The target is the serine/threonine-protein kinase RsbW from Nesterenkonia.

Target sequence: MTADGGSRVTLTGAAELDFVDRVLAALDELFEAAGDLTEEDRTFFSLAVSEIITNIVTHSTCVGDAGVTVTADLTVDDGALSARFQDDAVPVTIDLRGAALPEELAESGRGLAIAKMALDQLSHEVNNGHIWTLVRRRR

Starting nanobody, numbered sequentially: QLQLVESGGGLVQAGGSMRLSCAASGFTENDPMGWHRQAPGKQRELVAKIGDEYIDYDDSVKGRFTISRDNTKNTVYLQMNSLKVEDTAVYYCAADLAEDYGINPYWGQGTQVTVSS

This is the structural model for those sequences.
């Protein structure tokens, strides 16, 4: 799974909590392969990835009985740490304001704030599911 | 109305110090804020970010620059010490609404910092 000129890993799995563990483990392997990341970059990016992928797997709704599948693309190169998450969940309009969030989603809003602190880019779009893009430029 | 106004820039000798201020009208203490800079011919790059529990610095300024926030004045500061010629840039204050789902920062107009040798 070593990629020359930068490191990349792609994972696919069911939208379940063990997938979160798989993503974080793969990210750690990318960090080890890169070998020159600062501790702050590793910590901040791991935190952001954990918050976003956990949100995806805990709030996904499927069509029918097939369940939700998530694909995670993780990249470390000379300039940036990047992640892209694609799912096939029922598309939902994401509330851009947290003013009416249920109390249990208040932790998700706090997680989003933490991710936004850690990232230089965070975006979400709907296209046959959801696509999340996370970028942290290396410090 | 959301507004960011930088002040404190100017000309300084290498090795010197300078303090930038950013008055953040309409933003709250929960909104992430920070400083970015753009040198001639380069892309705008992060200098420092401050959030509720976290501060993040670009490696090139660690140990020399300090970001801080006075929530009672809704103002963010950048204390710049041991300035180098390569710190010459336009410095921009940035803020992002904590409630926005993505990162869509608001920018000030920028303040020029020039470090002469």
């Amino acid at each position: 799974m070593t990629a020359d000129g930068g490191s990349r890993v792609t994972l696919t799995g069911a939208a379940e909590l063990d997938f979160v563990d798989r993503v974080l483990a793969a990210l750690d392997e990318l960090f080890e392969a890169a070998g020159d990341l600062t501790e702050e970059d590793r910590t901040f990016f791991s935190l952001a990835v954990s918050e976003i992928i956990t949100n995806i797997v805990t709030h996904s709704t499927c069509v029918g009985d097939a369940g939700v599948t998530v694909t995670a693309d993780l990249t470390v190169d000379d300039g940036a740490l990047s992640a892209r998450f694609q799912d096939d969940a029922v598309p939902v309009t994401i509330d851009l304001r947290g003013a009416a969030l249920p109390e249990e989603l208040a932790e998700s809003g706090r997680g989003l704030a933490i991710a936004k602190m850690a990232l230089d880019q965070l975006s979400h779009e709907v296209n046959n599911g959801h696509i999340w893009t996370l970028v942290r430029r290396r410090r | 109305q959301l507004q960011l106004v930088e002040s404190g820039g100017g000309l300084v000798q290498a090795g010197g110090s300078m303090r930038l201020s950013c008055a953040a009208s309409g933003f709250t203490e929960n909104d992430p804020m920070g400083w970015h800079r753009q040198a001639p011919g380069k892309q705008r790059e992060l200098v420092a970010k401050i959030g509720d529990e976290y501060i993040d610095y670009d490696d090139s300024v660690k140990g020399r620059f300090t970001i801080s926030r006075d929530n009672t004045k809704n103002t963010v500061y950048l204390q710049m010490n041991s300035l180098k010629v390569e710190d010459t840039a336009v410095y921009y204050c940035a803020a992002d609404l904590a409630e926005d789902y993505g990162i869509n920062p608001y920018w000030g107009q920028g303040t020029q910092v020039t470090v002469s040798s």

All structures and binding effects here are computed predictions, not experimental findings.

Does pairing the nanobody edits Asn30→Leu and Ile103→Thr do anything to binding?

Yes, it strengthens predicted binding, and this variant becomes the template for further edits. Leu30 grazes the target's Arg110 and Ala113, where Asn30 has no steady contact. Thr103 gives up packing against target Leu119 and Asp120 but adds a hydrogen bond to the Leu122 backbone. Neither edit can be credited alone.

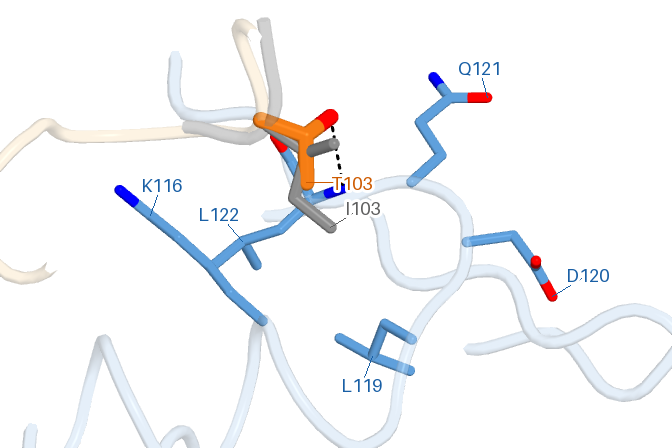
Ile103→Thr, with the old side chain gray, the new one orange, and target residues including Lys116 and Leu122 blue. Dashes in these pictures mark polar contacts in a single prediction; the text follows the consensus of the predictions, so the two can differ.

Where does Tyr54→Val with Gly102→Trp stand relative to the template?

Far behind, by prediction, with no reliable bound structure. The template's Tyr54 rests against target Phe44, Leu47 and Met117. Valine may be too small for that patch, or tryptophan may disturb the Gly102 backbone's hydrogen bond to target Lys116.

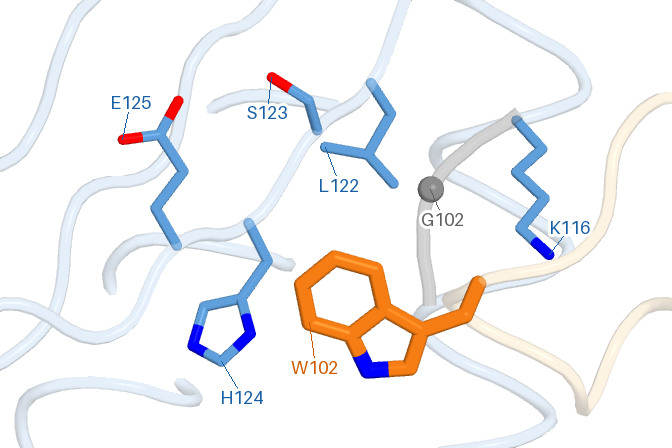
Gly102→Trp laid onto the template's pose, near target Lys116 and His124.

Is Pro32→Ile expected to enhance or reduce affinity?

It is expected to reduce it. Ile32 trades target Ala113 for Lys116 while keeping Met117. The salt bridge to Lys116 passes from binder Asp96 to Asp31, and binder Tyr54 and Asp56 lose some packing, suggesting that proline helps position the surrounding loops.

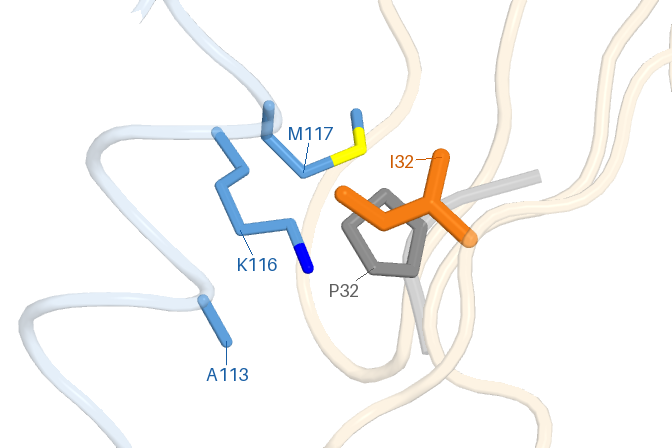
Pro32→Ile with target Ala113, Lys116 and Met117.

Before Gly102→Asp goes on the order sheet, does it hurt binding?

No, it is predicted to help, and it joins the template. Asp102 keeps glycine's backbone hydrogen bond to target Lys116, while also meeting Ser123 and bonding to the His124 backbone. This added polar link to the target's strand probably explains the gain.

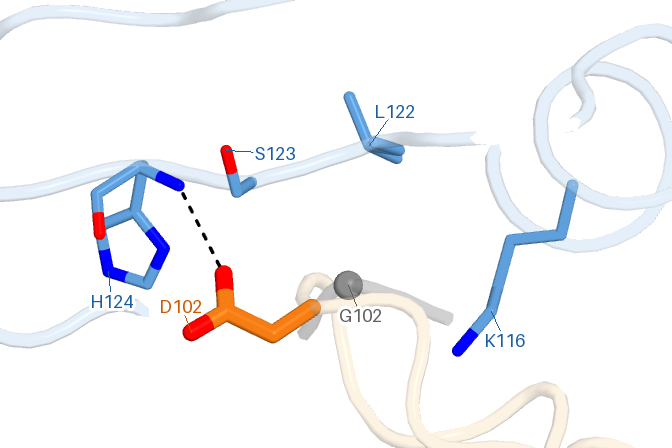
Gly102→Asp with target Lys116, Ser123 and His124.

Is binding preserved with Pro32→Val?

No, predicted binding is reduced. Valine retains target Met117 but loses Lys116. Binder Asp102 also loses its bond to that lysine, and binder Ala98 leaves target Ala113, again suggesting a structural role for proline.

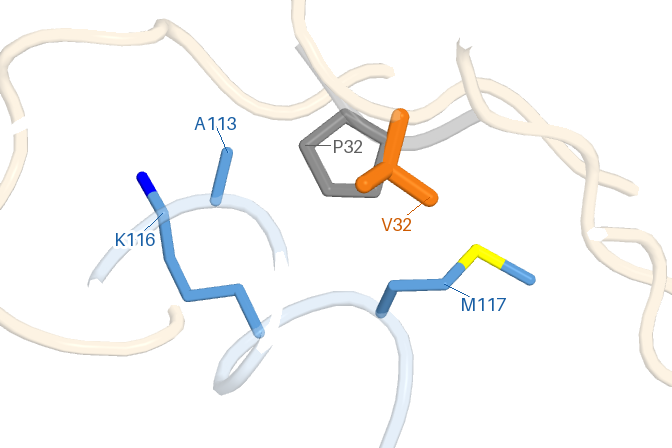
Pro32→Val with target Ala113, Lys116 and Met117.

Do Gly51→Thr and Asp102→Arg together change binding at all?

Yes, they greatly weaken it in the model. Thr51 sits more fully against target Met117, but Arg102 loses the target's Ser123 and His124. Arginine cannot accept a hydrogen bond through its side chain as aspartate can, which may contribute.

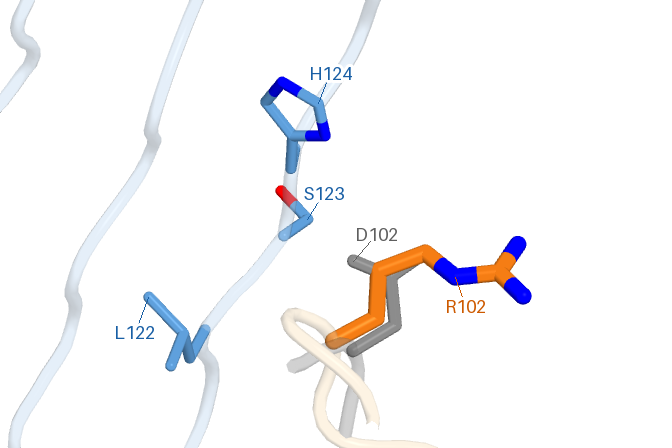
Asp102→Arg with target Leu122, Ser123 and His124.

How does Asp56→Trp with Asp102→Asn compare with the template?

It is predicted to fall far behind, and its placement is uncertain. Tryptophan cannot replace Asp56's salt bridges to target Arg136 and Arg139. That is a plausible cause, though this step also removes the charge at binder position 102.

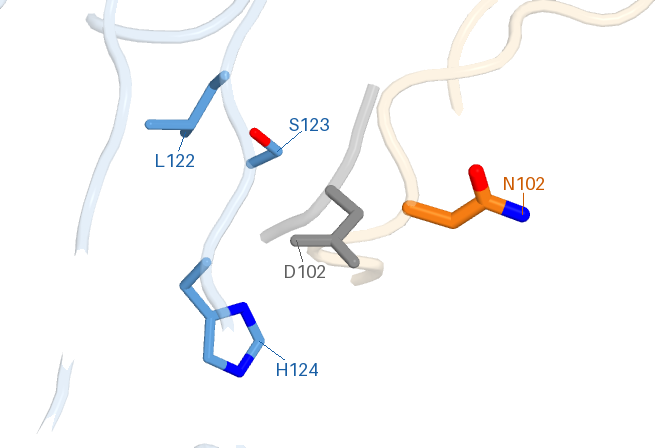
Asp102→Asn laid onto the template's pose, near target Ser123 and His124.

Should Glu99→Thr with Asp102→Leu raise or lower affinity?

The pair is expected to lower it. Position 99 only skims the target with either residue. Leu102 lies against target Ser123 and His124 but lacks aspartate's hydrogen bond there, hinting that packing alone is a poor substitute.

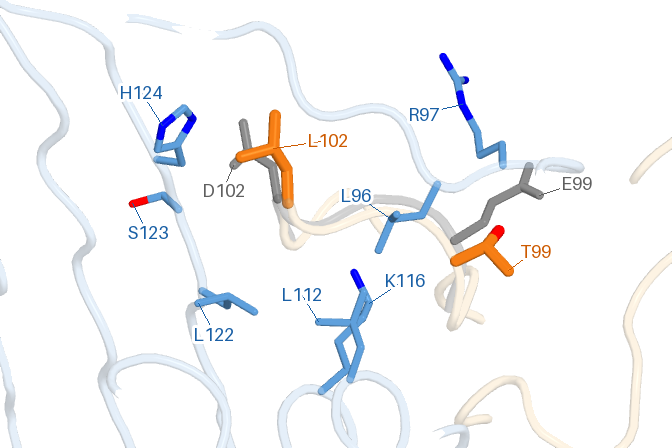
Asp102→Leu and Glu99→Thr with target Arg97, Leu112, Ser123 and His124.

Before anyone orders Asp100→Trp, would it harm binding?

Yes, predicted binding suffers badly. Trp100 reaches target Ile94 and Trp132, but the nanobody shifts and this position's backbone bond to target Lys116 disappears. Binder Lys49, Asp96 and Tyr101 lose interactions too, so the new packing seems to cost more than it brings.

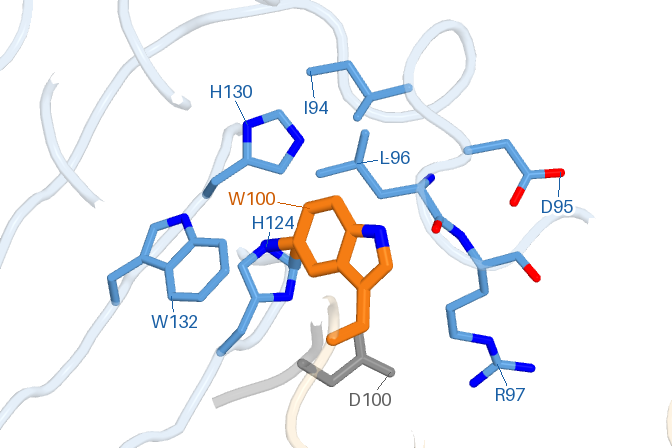
Asp100→Trp near target Ile94 and Trp132, with the template laid onto the new pose.

Does binding hold up with Lys49→Tyr and Thr103→Val?

No, it drops sharply in the prediction, which finds no convincing complex. The template's Lys49 donates hydrogen bonds to the target backbone at Lys116, Met117 and Leu119, an arrangement tyrosine is unlikely to reproduce. Valine also removes Thr103's hydroxyl.

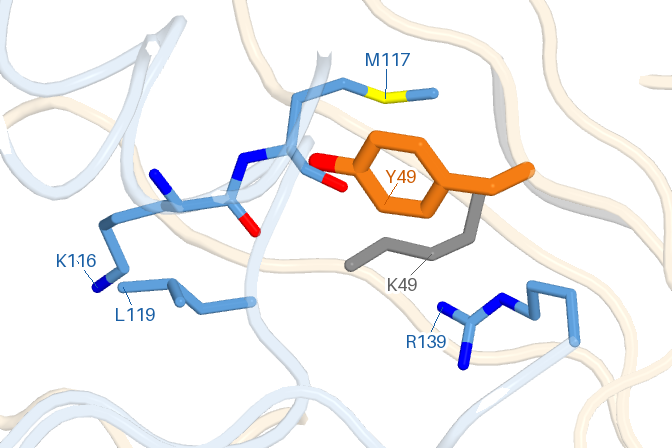
Lys49→Tyr laid onto the template's pose, near target Lys116, Met117 and Leu119.

Does combining Asp102→Leu and Thr103→Tyr affect binding?

Yes, modelled binding is much weaker. Leu102 loses target Ser123 and His124. Tyr103 lies along target Asp120, Gln121 and Leu122, but without threonine's backbone pairing to Leu122. The loss of hydrogen bonds along this strand is a likely cause.

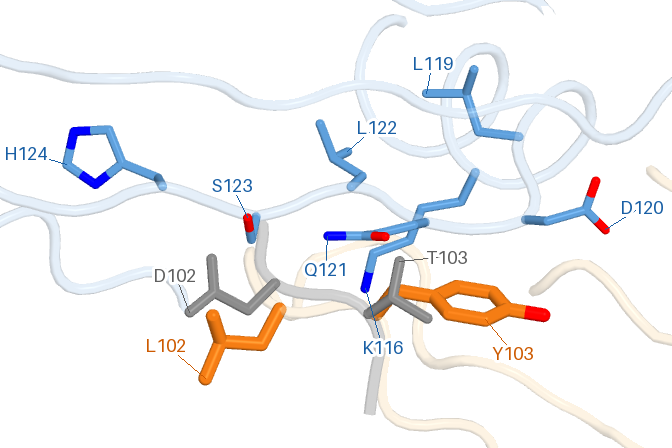
Thr103→Tyr and Asp102→Leu with the target's Asp120 to His124.

Where does Ile50→Val stand against the template?

About level in predicted binding, so the template keeps isoleucine. Either side chain only brushes target Met117, so trimming a methyl group probably changes little.

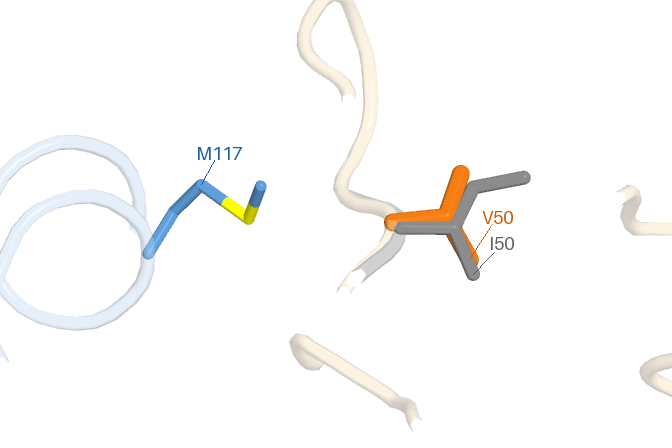
Ile50→Val with target Met117.

Is Tyr54→Pro with Asp58→Tyr likely to enhance or reduce affinity?

A large reduction is expected, with no dependable binding mode. Proline removes the ring that covers target Phe44, Leu47 and Met117 and may distort the backbone. Asp58 has only glancing contact with target Arg139, though its replacement could matter too.

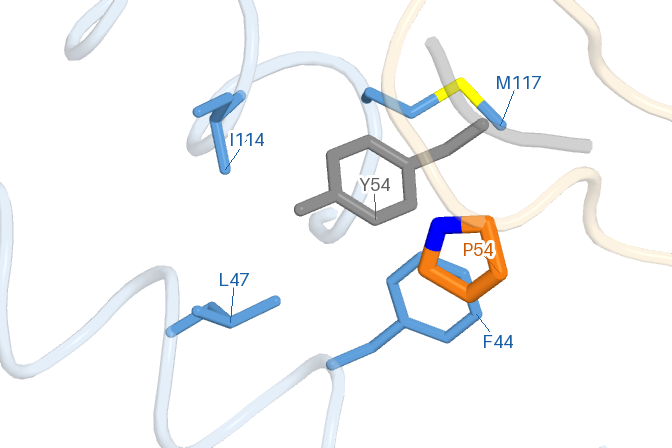
Tyr54→Pro laid onto the template's pose, near target Phe44, Leu47 and Met117.

Before Asp56→Val with Asp100→Leu is ordered, does the pair hurt binding?

Yes, severely in the model, which cannot settle on a complex. Valine cannot form Asp56's salt bridges to target Arg136 and Arg139. Asp100 bonds to target Lys116 through its backbone, so leucine's effect is harder to read from the contacts.

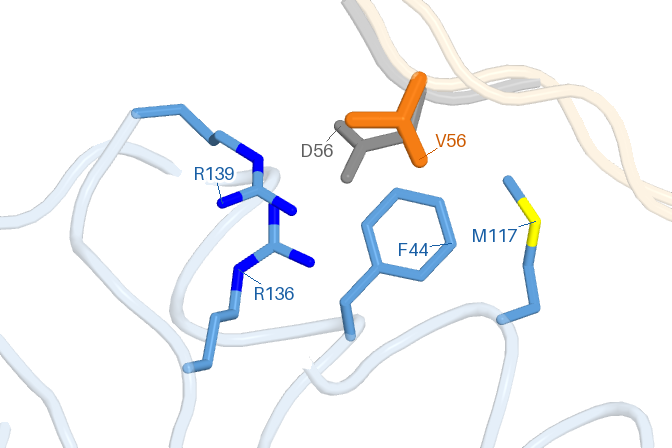
Asp56→Val laid onto the template's pose, near target Phe44, Arg136 and Arg139.

Is binding preserved after Ile50→Leu and Tyr101→Glu?

No, it is predicted to be far weaker, and no trustworthy structure emerges. Ile50 makes little contact, whereas Tyr101 nestles against target Leu112 and Trp132. A charged glutamate probably suits that hydrophobic surface poorly.

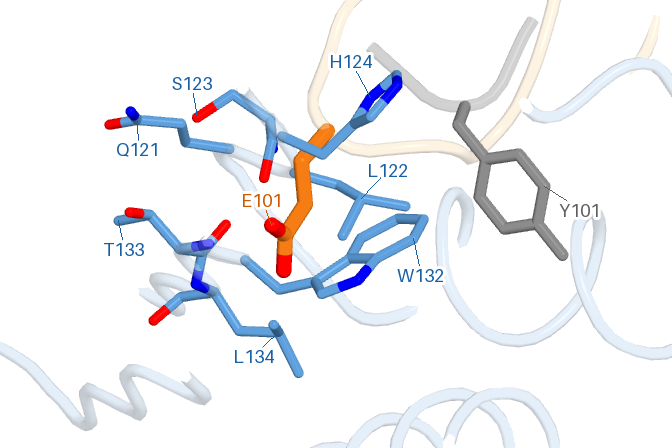
Tyr101→Glu laid onto the template's pose, near target His124 and Trp132.

Do Tyr54→Asp and Tyr101→Phe make any difference to binding?

Yes, they weaken computed binding greatly and leave the pose unresolved. Phe101 retains a ring for target Leu112 and Trp132, so suspicion falls more on Asp54, which would put a charge beside target Phe44 and Leu47. This step does not separate the two.

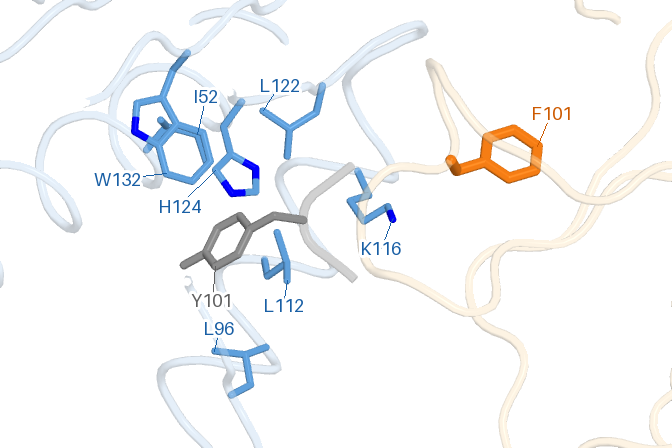
Tyr101→Phe laid onto the template's pose, near target Leu112, His124 and Trp132.

Where does Lys49→Trp rank relative to the template?

Far behind in predicted binding, with no credible docked structure. This lone edit points to Lys49 as an anchor: a bulky indole probably cannot mimic its amino group's bonds to the backbone at the end of the target's helix.

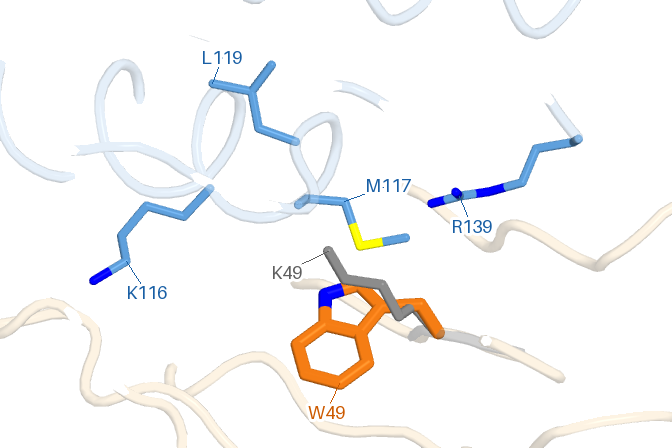
Lys49→Trp laid onto the template's pose, near target Lys116, Met117 and Leu119.

Is Gly51→Phe with Thr103→Ile expected to enhance or reduce affinity?

It is expected to enhance it, and both edits are kept. Where glycine only grazes Met117, Phe51 covers the target's Arg110, Ala113, Ile114 and Met117, and binder Asp52 gains a salt bridge to Arg110. Ile103, the starting residue, exchanges threonine's side-chain hydrogen bond for packing against target Lys116, Leu119 and Leu122. Either edit, or both, may supply the gain.

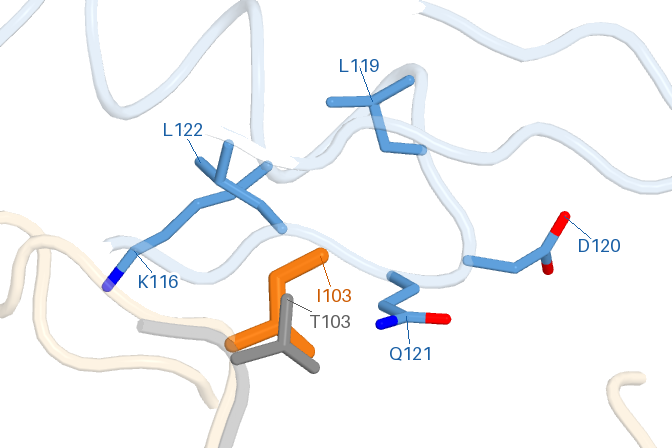
Thr103→Ile with target Lys116, Leu119, Gln121 and Leu122.

Which design ranks best overall?

This last variant does. It differs from the start by Asn30→Leu, Gly51→Phe and Gly102→Asp, and is predicted to bind far better, with a confidently modelled interface.

Its sequence: QLQLVESGGGLVQAGGSMRLSCAASGFTELDPMGWHRQAPGKQRELVAKIFDEYIDYDDSVKGRFTISRDNTKNTVYLQMNSLKVEDTAVYYCAADLAEDYDINPYWGQGTQVTVSS

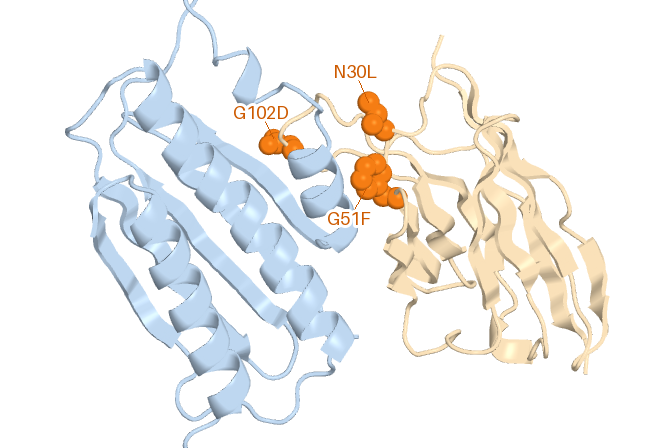
The final complex, with the target pale blue, the nanobody pale orange, and side chains that differ from the start as orange spheres.

What does this target want from a binder?

In CDR2, the predictions favor Lys49 for hydrogen bonds to the target's backbone. Paired edits also suggest aromatic rings at 51 and 54 against the target's helices, and an acid at 56 facing its Arg136 and Arg139.

In CDR3, they favor a backbone that hydrogen-bonds to target Lys116, and Asp102 reaching the backbone of target His124. Less certainly, they favor Tyr101 against target Leu112 and Trp132, and isoleucine or threonine at 103, preserving the backbone pairing with target Leu122.

They disfavor isoleucine or valine in place of binder Pro32, tryptophan at 49 or 100, and variants that strip away the ring at 54 or the acids at 56 and 102.